Scientist: The target is the mycobacterial lipoprotein LppJ: MFPHRHDSGHSANPLSDEQAEAQVVDAAKQISQLVSLPDVYGGFAFQSCNDQGVPPYRGAVEMSFRLPLDDRKGYPAEVDPDAFFDQIAATMVAHGWADGPPPGLHPNGRVINSNGVMAIMSWGPSPGWSRIQLYGECRNLTDHRGDGKTSWKKITDQLHKG

The starting binder is a nanobody: QVQLVESGGGLVQAGGSLRLSCAASGFTVRSNAMHWYRQAPGKEREWVAAISRGDGRTHYADSVKGRFTISRDNAKNTVYLQMNSLKPEDTAVYYCNVYDLDSSSGFVEYWGQGTQVTVSS

With each chain numbered sequentially, how does it sit?

Colleague: All structures and outcomes here are computed, not measured. In CDR1, Asn32 and Ala33 meet target Tyr41, while CDR2 reaches target Asp39 and Asp157. CDR3 lies across the target's strands, its Asp100 forming a salt bridge with target Lys154. This design is our initial template.

Scientist: Binder Tyr99 hydrogen-bonds to target Ser64 and rests against target Trp129, while binder Ser105 has no stable partner. What does Tyr99Thr/Ser105Asp do?

Colleague: It ranks far worse, with no reliable binding pose. Threonine may be too short to replace the ring, though either mutation could be responsible.

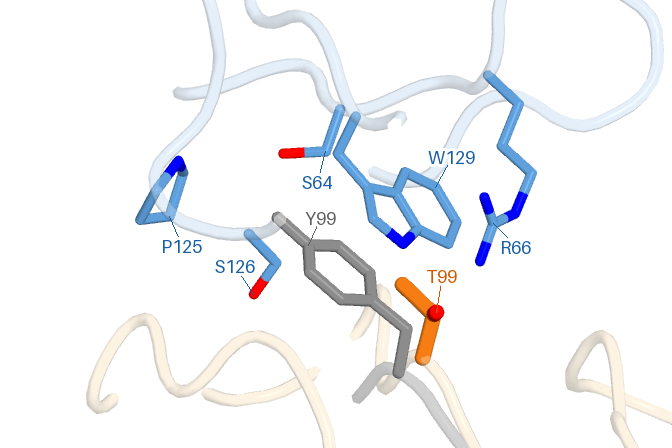
Tyr99Thr overlaid on the template's pose, old side chain gray and new orange, with target residues including Ser64 and Trp129 blue. Throughout, dashed lines are the polar contacts of just the one model drawn; the description keeps to bonds found in a majority of the models.

Scientist: And Ser52Lys/Arg53Thr? The serine hydrogen-bonds to target Asp39, and the arginine pairs with target Asp157.

Colleague: The predicted effect is negative, and the placement is uncertain. Lysine's charge complements target Asp39, but its length may not suit the space.

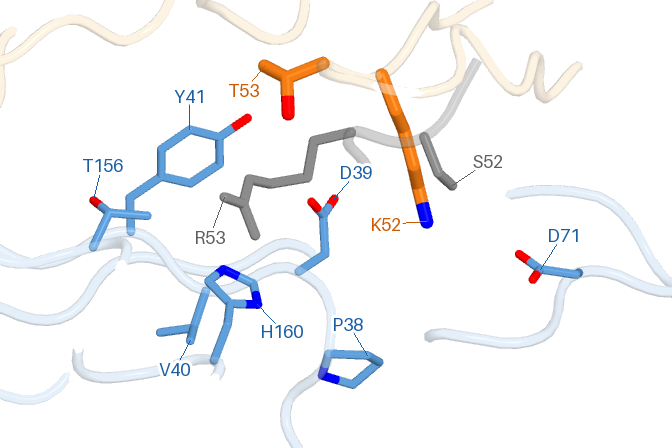
Ser52Lys/Arg53Thr near target Asp39, Tyr41 and Thr156.

Scientist: Binder Asp102 grazes target Trp152, and binder Phe107 covers target Tyr41, Gly42, Glu62 and Ser64. How does Asp102Glu/Phe107Leu fare?

Colleague: The calculation strongly disfavors it and finds no convincing pose. Perhaps that patch suffers when no other ring takes over.

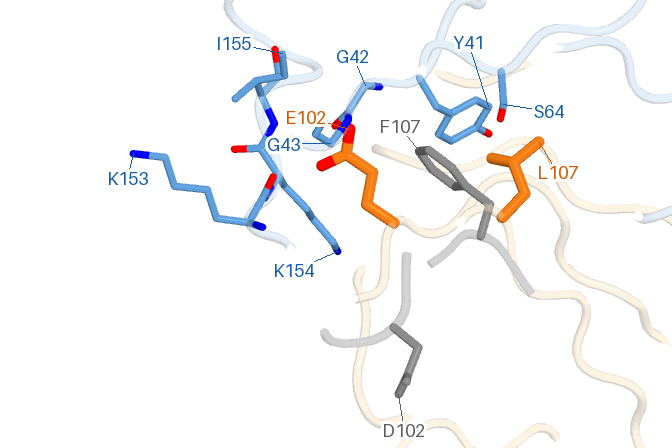
Asp102Glu/Phe107Leu overlaid on the template's pose, near target Tyr41, Ser64 and Lys154.

Scientist: Consider Tyr99Leu/Leu101Ile/Ser103Ala/Phe107Trp. Besides both rings, it changes a leucine lying against target Trp152 through Lys154, and a serine whose backbone bonds to target Trp152.

Colleague: This candidate is expected to hurt greatly. Reshaping so much of CDR3 probably spoils its fit, but there is no dependable structure to inspect.

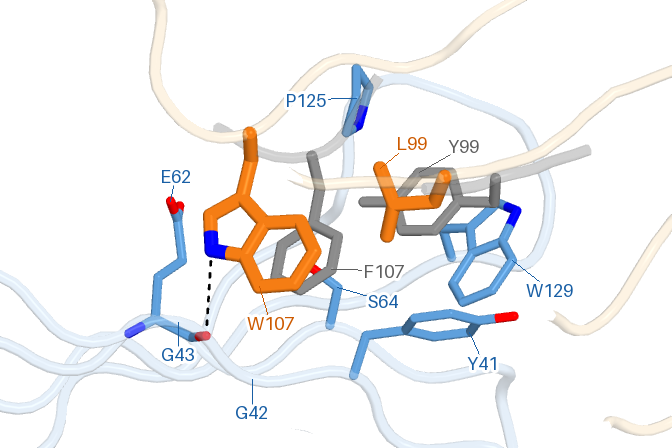
Tyr99Leu and Phe107Trp near target Tyr41, Ser64 and Trp129.

Scientist: What about Arg57Thr/Gly106Glu? The arginine has no lasting contact, and the glycine only brushes target Trp152.

Colleague: It ranks much worse and cannot be placed reliably. Those sparse contacts don't explain why, although the loop may need glycine's flexibility.

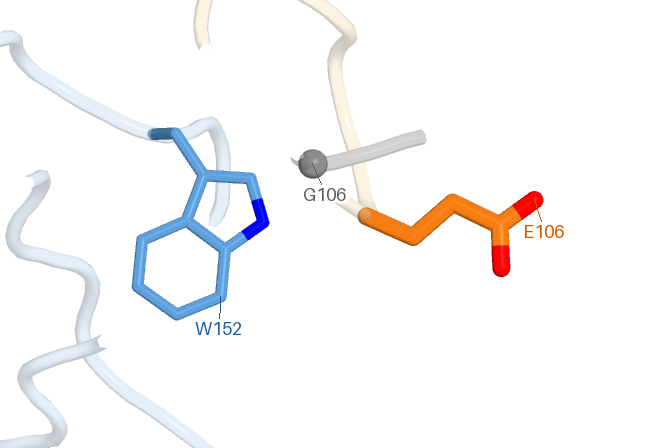
Gly106Glu beside target Trp152.

Scientist: Leu101Thr/Gly106Asp changes that glycine and the leucine against target Trp152 and Lys154. What happens?

Colleague: The predicted effect is strongly negative, leaving the pose unresolved. Lost hydrophobic packing or a strained loop could account for it.

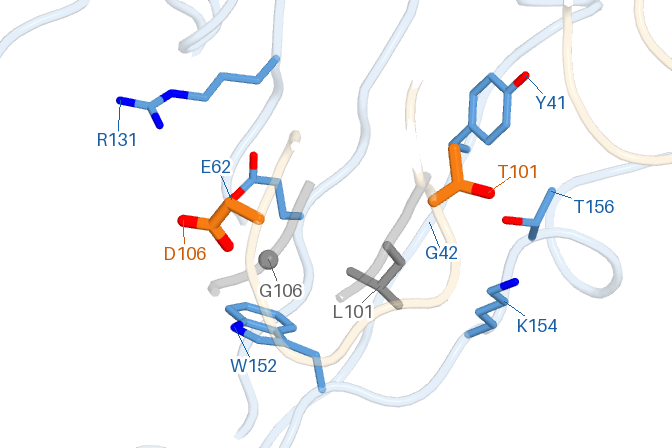
Leu101Thr/Gly106Asp overlaid on the template's pose, near target Tyr41, Trp152 and Lys154.

Scientist: Binder Asn32 touches target Tyr41, and binder Arg53 reaches target Thr156 and Asp157. How about Asn32Met/Arg53Met?

Colleague: It ranks better and becomes the template. Binder Met32 still touches target Tyr41. Binder Met53 gives up the salt bridge, but makes a backbone hydrogen bond to target Asp39 and nestles against target Asp39, Tyr41 and His160. Binder His35 also gains target Tyr75. A flexible, nonpolar chain plausibly suits the rings around position 53, though the mutations aren't separated.

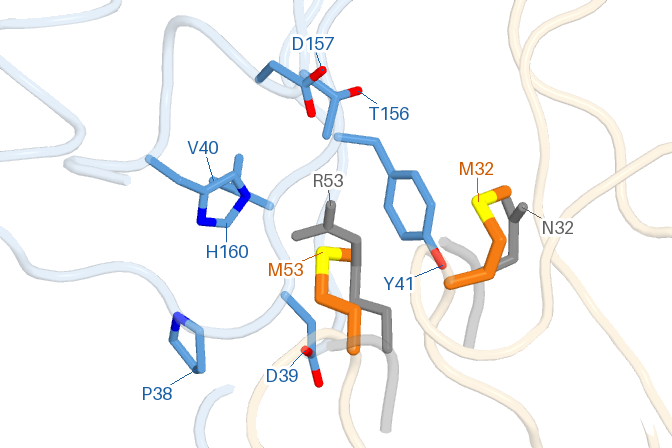
Asn32Met/Arg53Met near target Asp39, Tyr41 and His160.

Scientist: Take Asp55Glu/Leu101Phe/Ser104Leu/Phe107Leu. The aspartate has no regular partner and the serine skims target Trp152. The leucine meets target Trp152 and Lys154, and the phenylalanine covers the patch around target Gly42.

Colleague: The calculation favors it, so all four mutations enter the template. Binder Phe101 spans target Tyr41, Gly42, Gly43, Glu62, Trp152 and Lys154, while binder Leu107 meets target Tyr41, Ser64, Pro125 and Trp129. The other two make little or no contact. Binder Ser31 and Tyr99 gain hydrogen bonds to target Asp157 and Trp129 respectively, while binder Glu109 loses its own.

Glycines leave a strand's backbone exposed, offering a flat bed for a ring. Binder Phe101 seems to take over that bed, which may be why leucine at 107 is now tolerated.

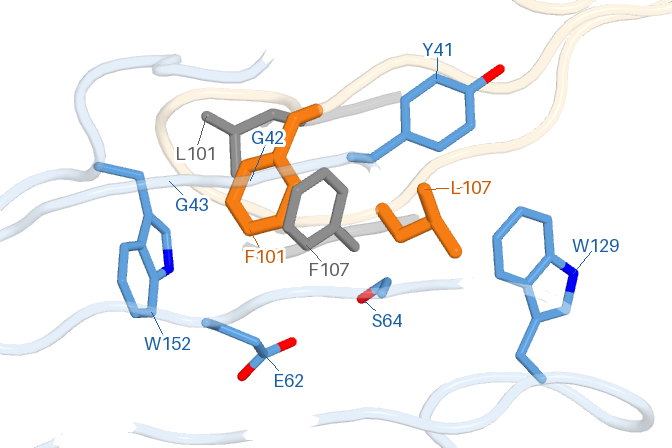
Leu101Phe and Phe107Leu near target Gly42, Gly43, Trp129 and Trp152.

Scientist: Binder Met32 now touches target Tyr41 and Lys154, and binder Met53 sits among target Asp39, Tyr41, Thr156 and His160. What of Met32Tyr/Met53Arg?

Colleague: That is expected to hurt badly, and no clear pose emerges. Bulk at 32 or charge at 53 might disturb the packing around target Tyr41.

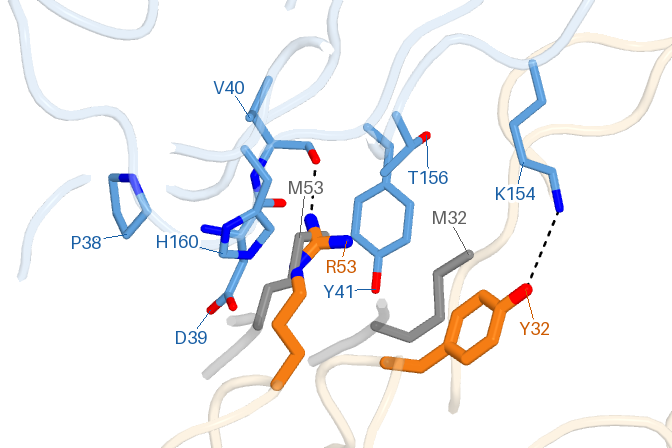
Met32Tyr/Met53Arg near target Asp39, Tyr41 and Lys154.

Scientist: And Met32Asn/Ala33His? The methionine touches target Tyr41 and Lys154, while the alanine lies against target Asp39 and makes a backbone hydrogen bond to target Tyr41.

Colleague: It ranks far worse. Binder Asn32 keeps only target Tyr41. Binder His33 adds hydrogen bonds to target Asp39 and Val40, yet binder Met53 loses target Asp39 and Tyr41. The larger histidine may crowd out its neighbor.

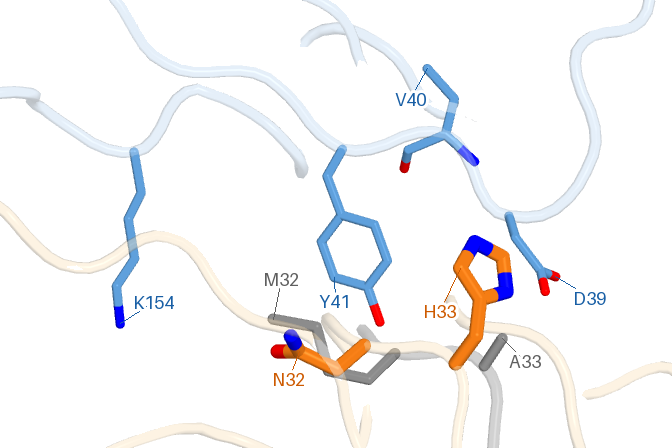
Met32Asn/Ala33His near target Asp39, Val40 and Tyr41.

Scientist: Met53Arg/Leu107Phe restores two starting residues, replacing the methionine by target Asp39 and the leucine by target Trp129. How does it rank?

Colleague: Far below the template, without a trustworthy pose. Arginine may forfeit methionine's packing, and binder Phe107 might compete with Phe101 for one patch.

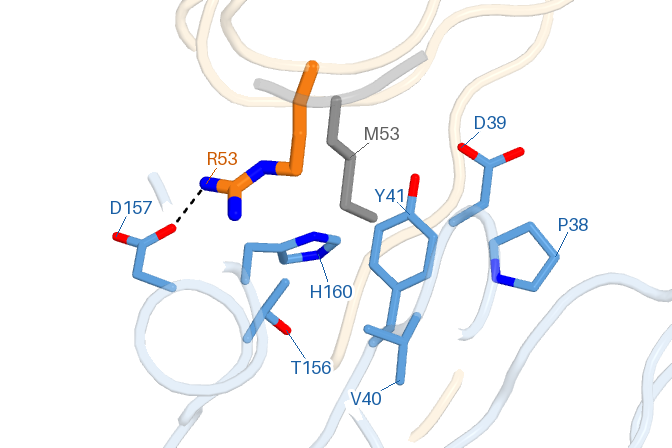
Met53Arg near target Asp39, Tyr41 and Asp157.

Scientist: What about Met32Tyr/Met53Arg/Phe101Ile/Leu107Phe? All four existing residues touch target Tyr41, and the phenylalanine also covers the target's glycines.

Colleague: It is heavily disfavored, and its position is unclear. Branched isoleucine probably substitutes poorly for a flat ring, but the other mutations also appear in poorly ranked candidates.

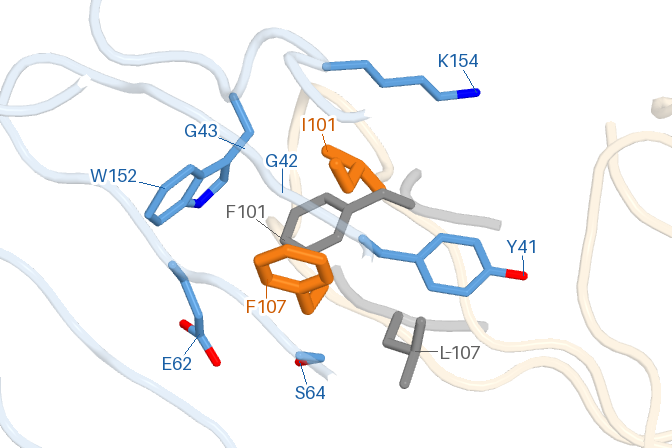
Phe101Ile and Leu107Phe near target Tyr41, Gly42 and Trp152.

Scientist: Binder Tyr99 contacts target Tyr41, Arg66 and Trp129, hydrogen-bonding to the tryptophan and, through backbone, to the tyrosine. What does Tyr99Leu do alone?

Colleague: The predicted effect is large and negative. Leucine still touches target Tyr41 and Trp129, but loses target Arg66 and the hydrogen bonds. Binder Leu107 also slips off target Trp129. Hydrophobicity alone seems insufficient here, and tyrosine's reach and hydroxyl likely matter.

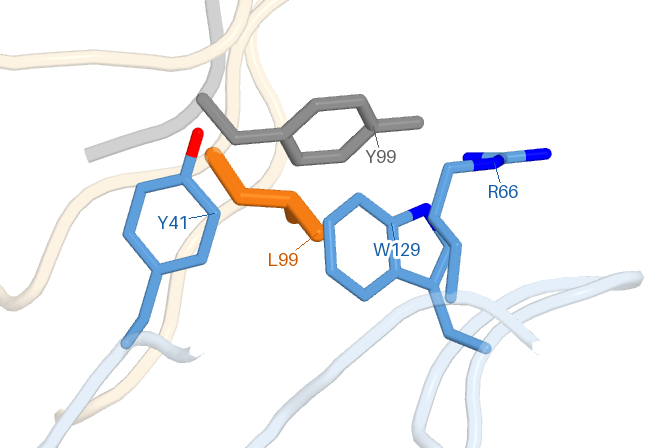
Tyr99Leu among target Tyr41, Arg66 and Trp129.

Scientist: Binder Met34 has no persistent target contact, and binder Leu104 just grazes target Ser151. What comes of Met34Ile/Leu104Ile?

Colleague: It is expected to help, and both mutations are carried forward. Binder Ile34 stays out of the interface, while binder Ile104 brushes target Trp152. The contacts don't explain the gain.

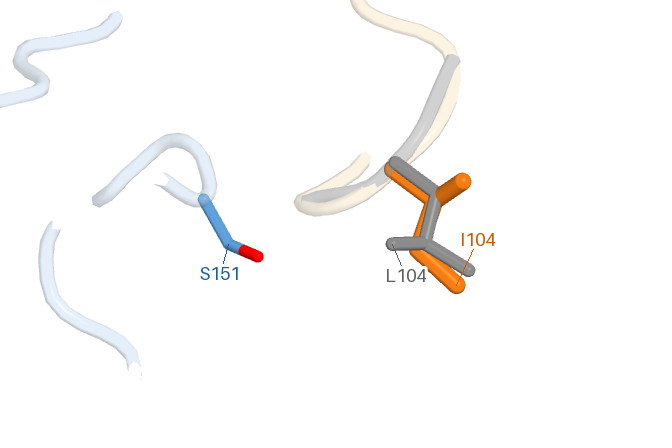
Leu104Ile beside target Ser151.

Scientist: In this template, binder Met32 touches just target Tyr41. How does Met32Asn fare by itself?

Colleague: It ranks better and becomes the template. Asparagine keeps that contact, while binder Trp47 and His59 gain target Asp71 and Leu69 respectively. A smaller side chain may let the nanobody settle against that loop. This also points to histidine as the trouble in Met32Asn/Ala33His, although the templates differ.

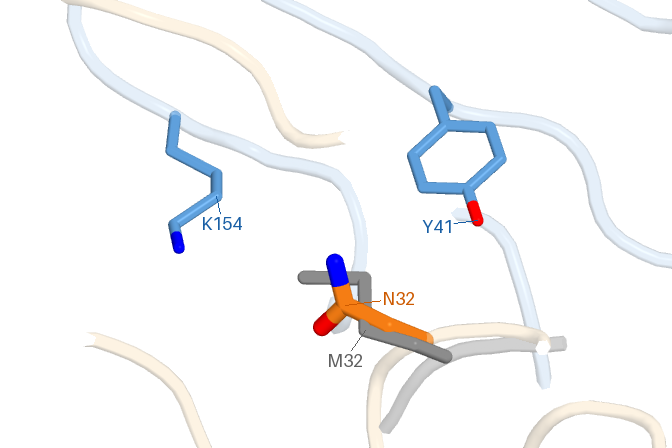
Met32Asn near target Tyr41 and Lys154.

Scientist: And Ala33Phe/Met53Arg, where both existing residues engage target Asp39 and Tyr41?

Colleague: The calculation disfavors it sharply. Binder Phe33 reaches target Tyr75, but binder Arg53 keeps only target His160 while adding a hydrogen bond to the backbone of target Val40. Binder Ser52 loses its bond to target Asp39, suggesting crowding around that aspartate again.

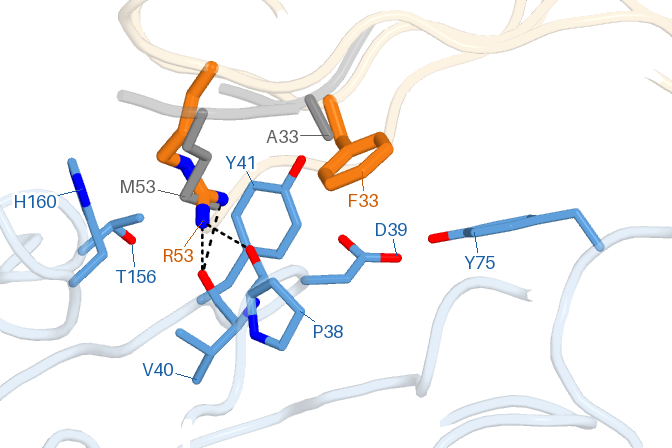
Ala33Phe/Met53Arg near target Asp39, Tyr75 and His160.

Scientist: Which design is best overall?

Colleague: The one carrying Met34Ile/Arg53Met/Asp55Glu/Leu101Phe/Ser104Ile/Phe107Leu, with asparagine restored at 32. It ranks far better than the start, and its predicted interface is confident.

Its sequence is: QVQLVESGGGLVQAGGSLRLSCAASGFTVRSNAIHWYRQAPGKEREWVAAISMGEGRTHYADSVKGRFTISRDNAKNTVYLQMNSLKPEDTAVYYCNVYDFDSISGLVEYWGQGTQVTVSS

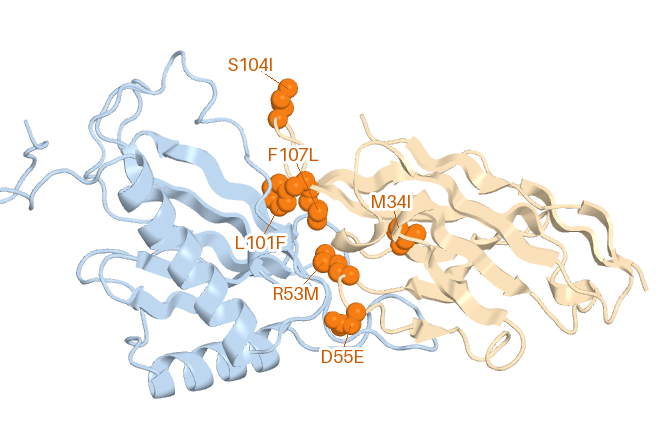
The final complex, target pale blue and binder pale orange, with side chains that differ from the start as orange spheres.

Scientist: So what does this target want from a binder?

Colleague: The predictions favor close packing around target Tyr41. On the binder, that means a flat ring at 101 over the target's glycines, leucine beside it at 107, and tyrosine at 99 for both packing and hydrogen bonding. Around target Asp39 and Tyr41, they favor compact Asn32, Ala33 and Ser52 on the binder, with flexible, nonpolar Met53. Binder Asp100 and the backbone of Ser103 hold target Lys154 and Trp152.

They argue against bulk at binder position 33, returning arginine to 53, shortening Tyr99, or replacing Gly106 with an acidic residue. Only the preferences at 32 and 99 rest on single mutations, and the rest are inferred from combinations. Near target Asp39 especially, new contacts are not expected to help when they displace existing ones.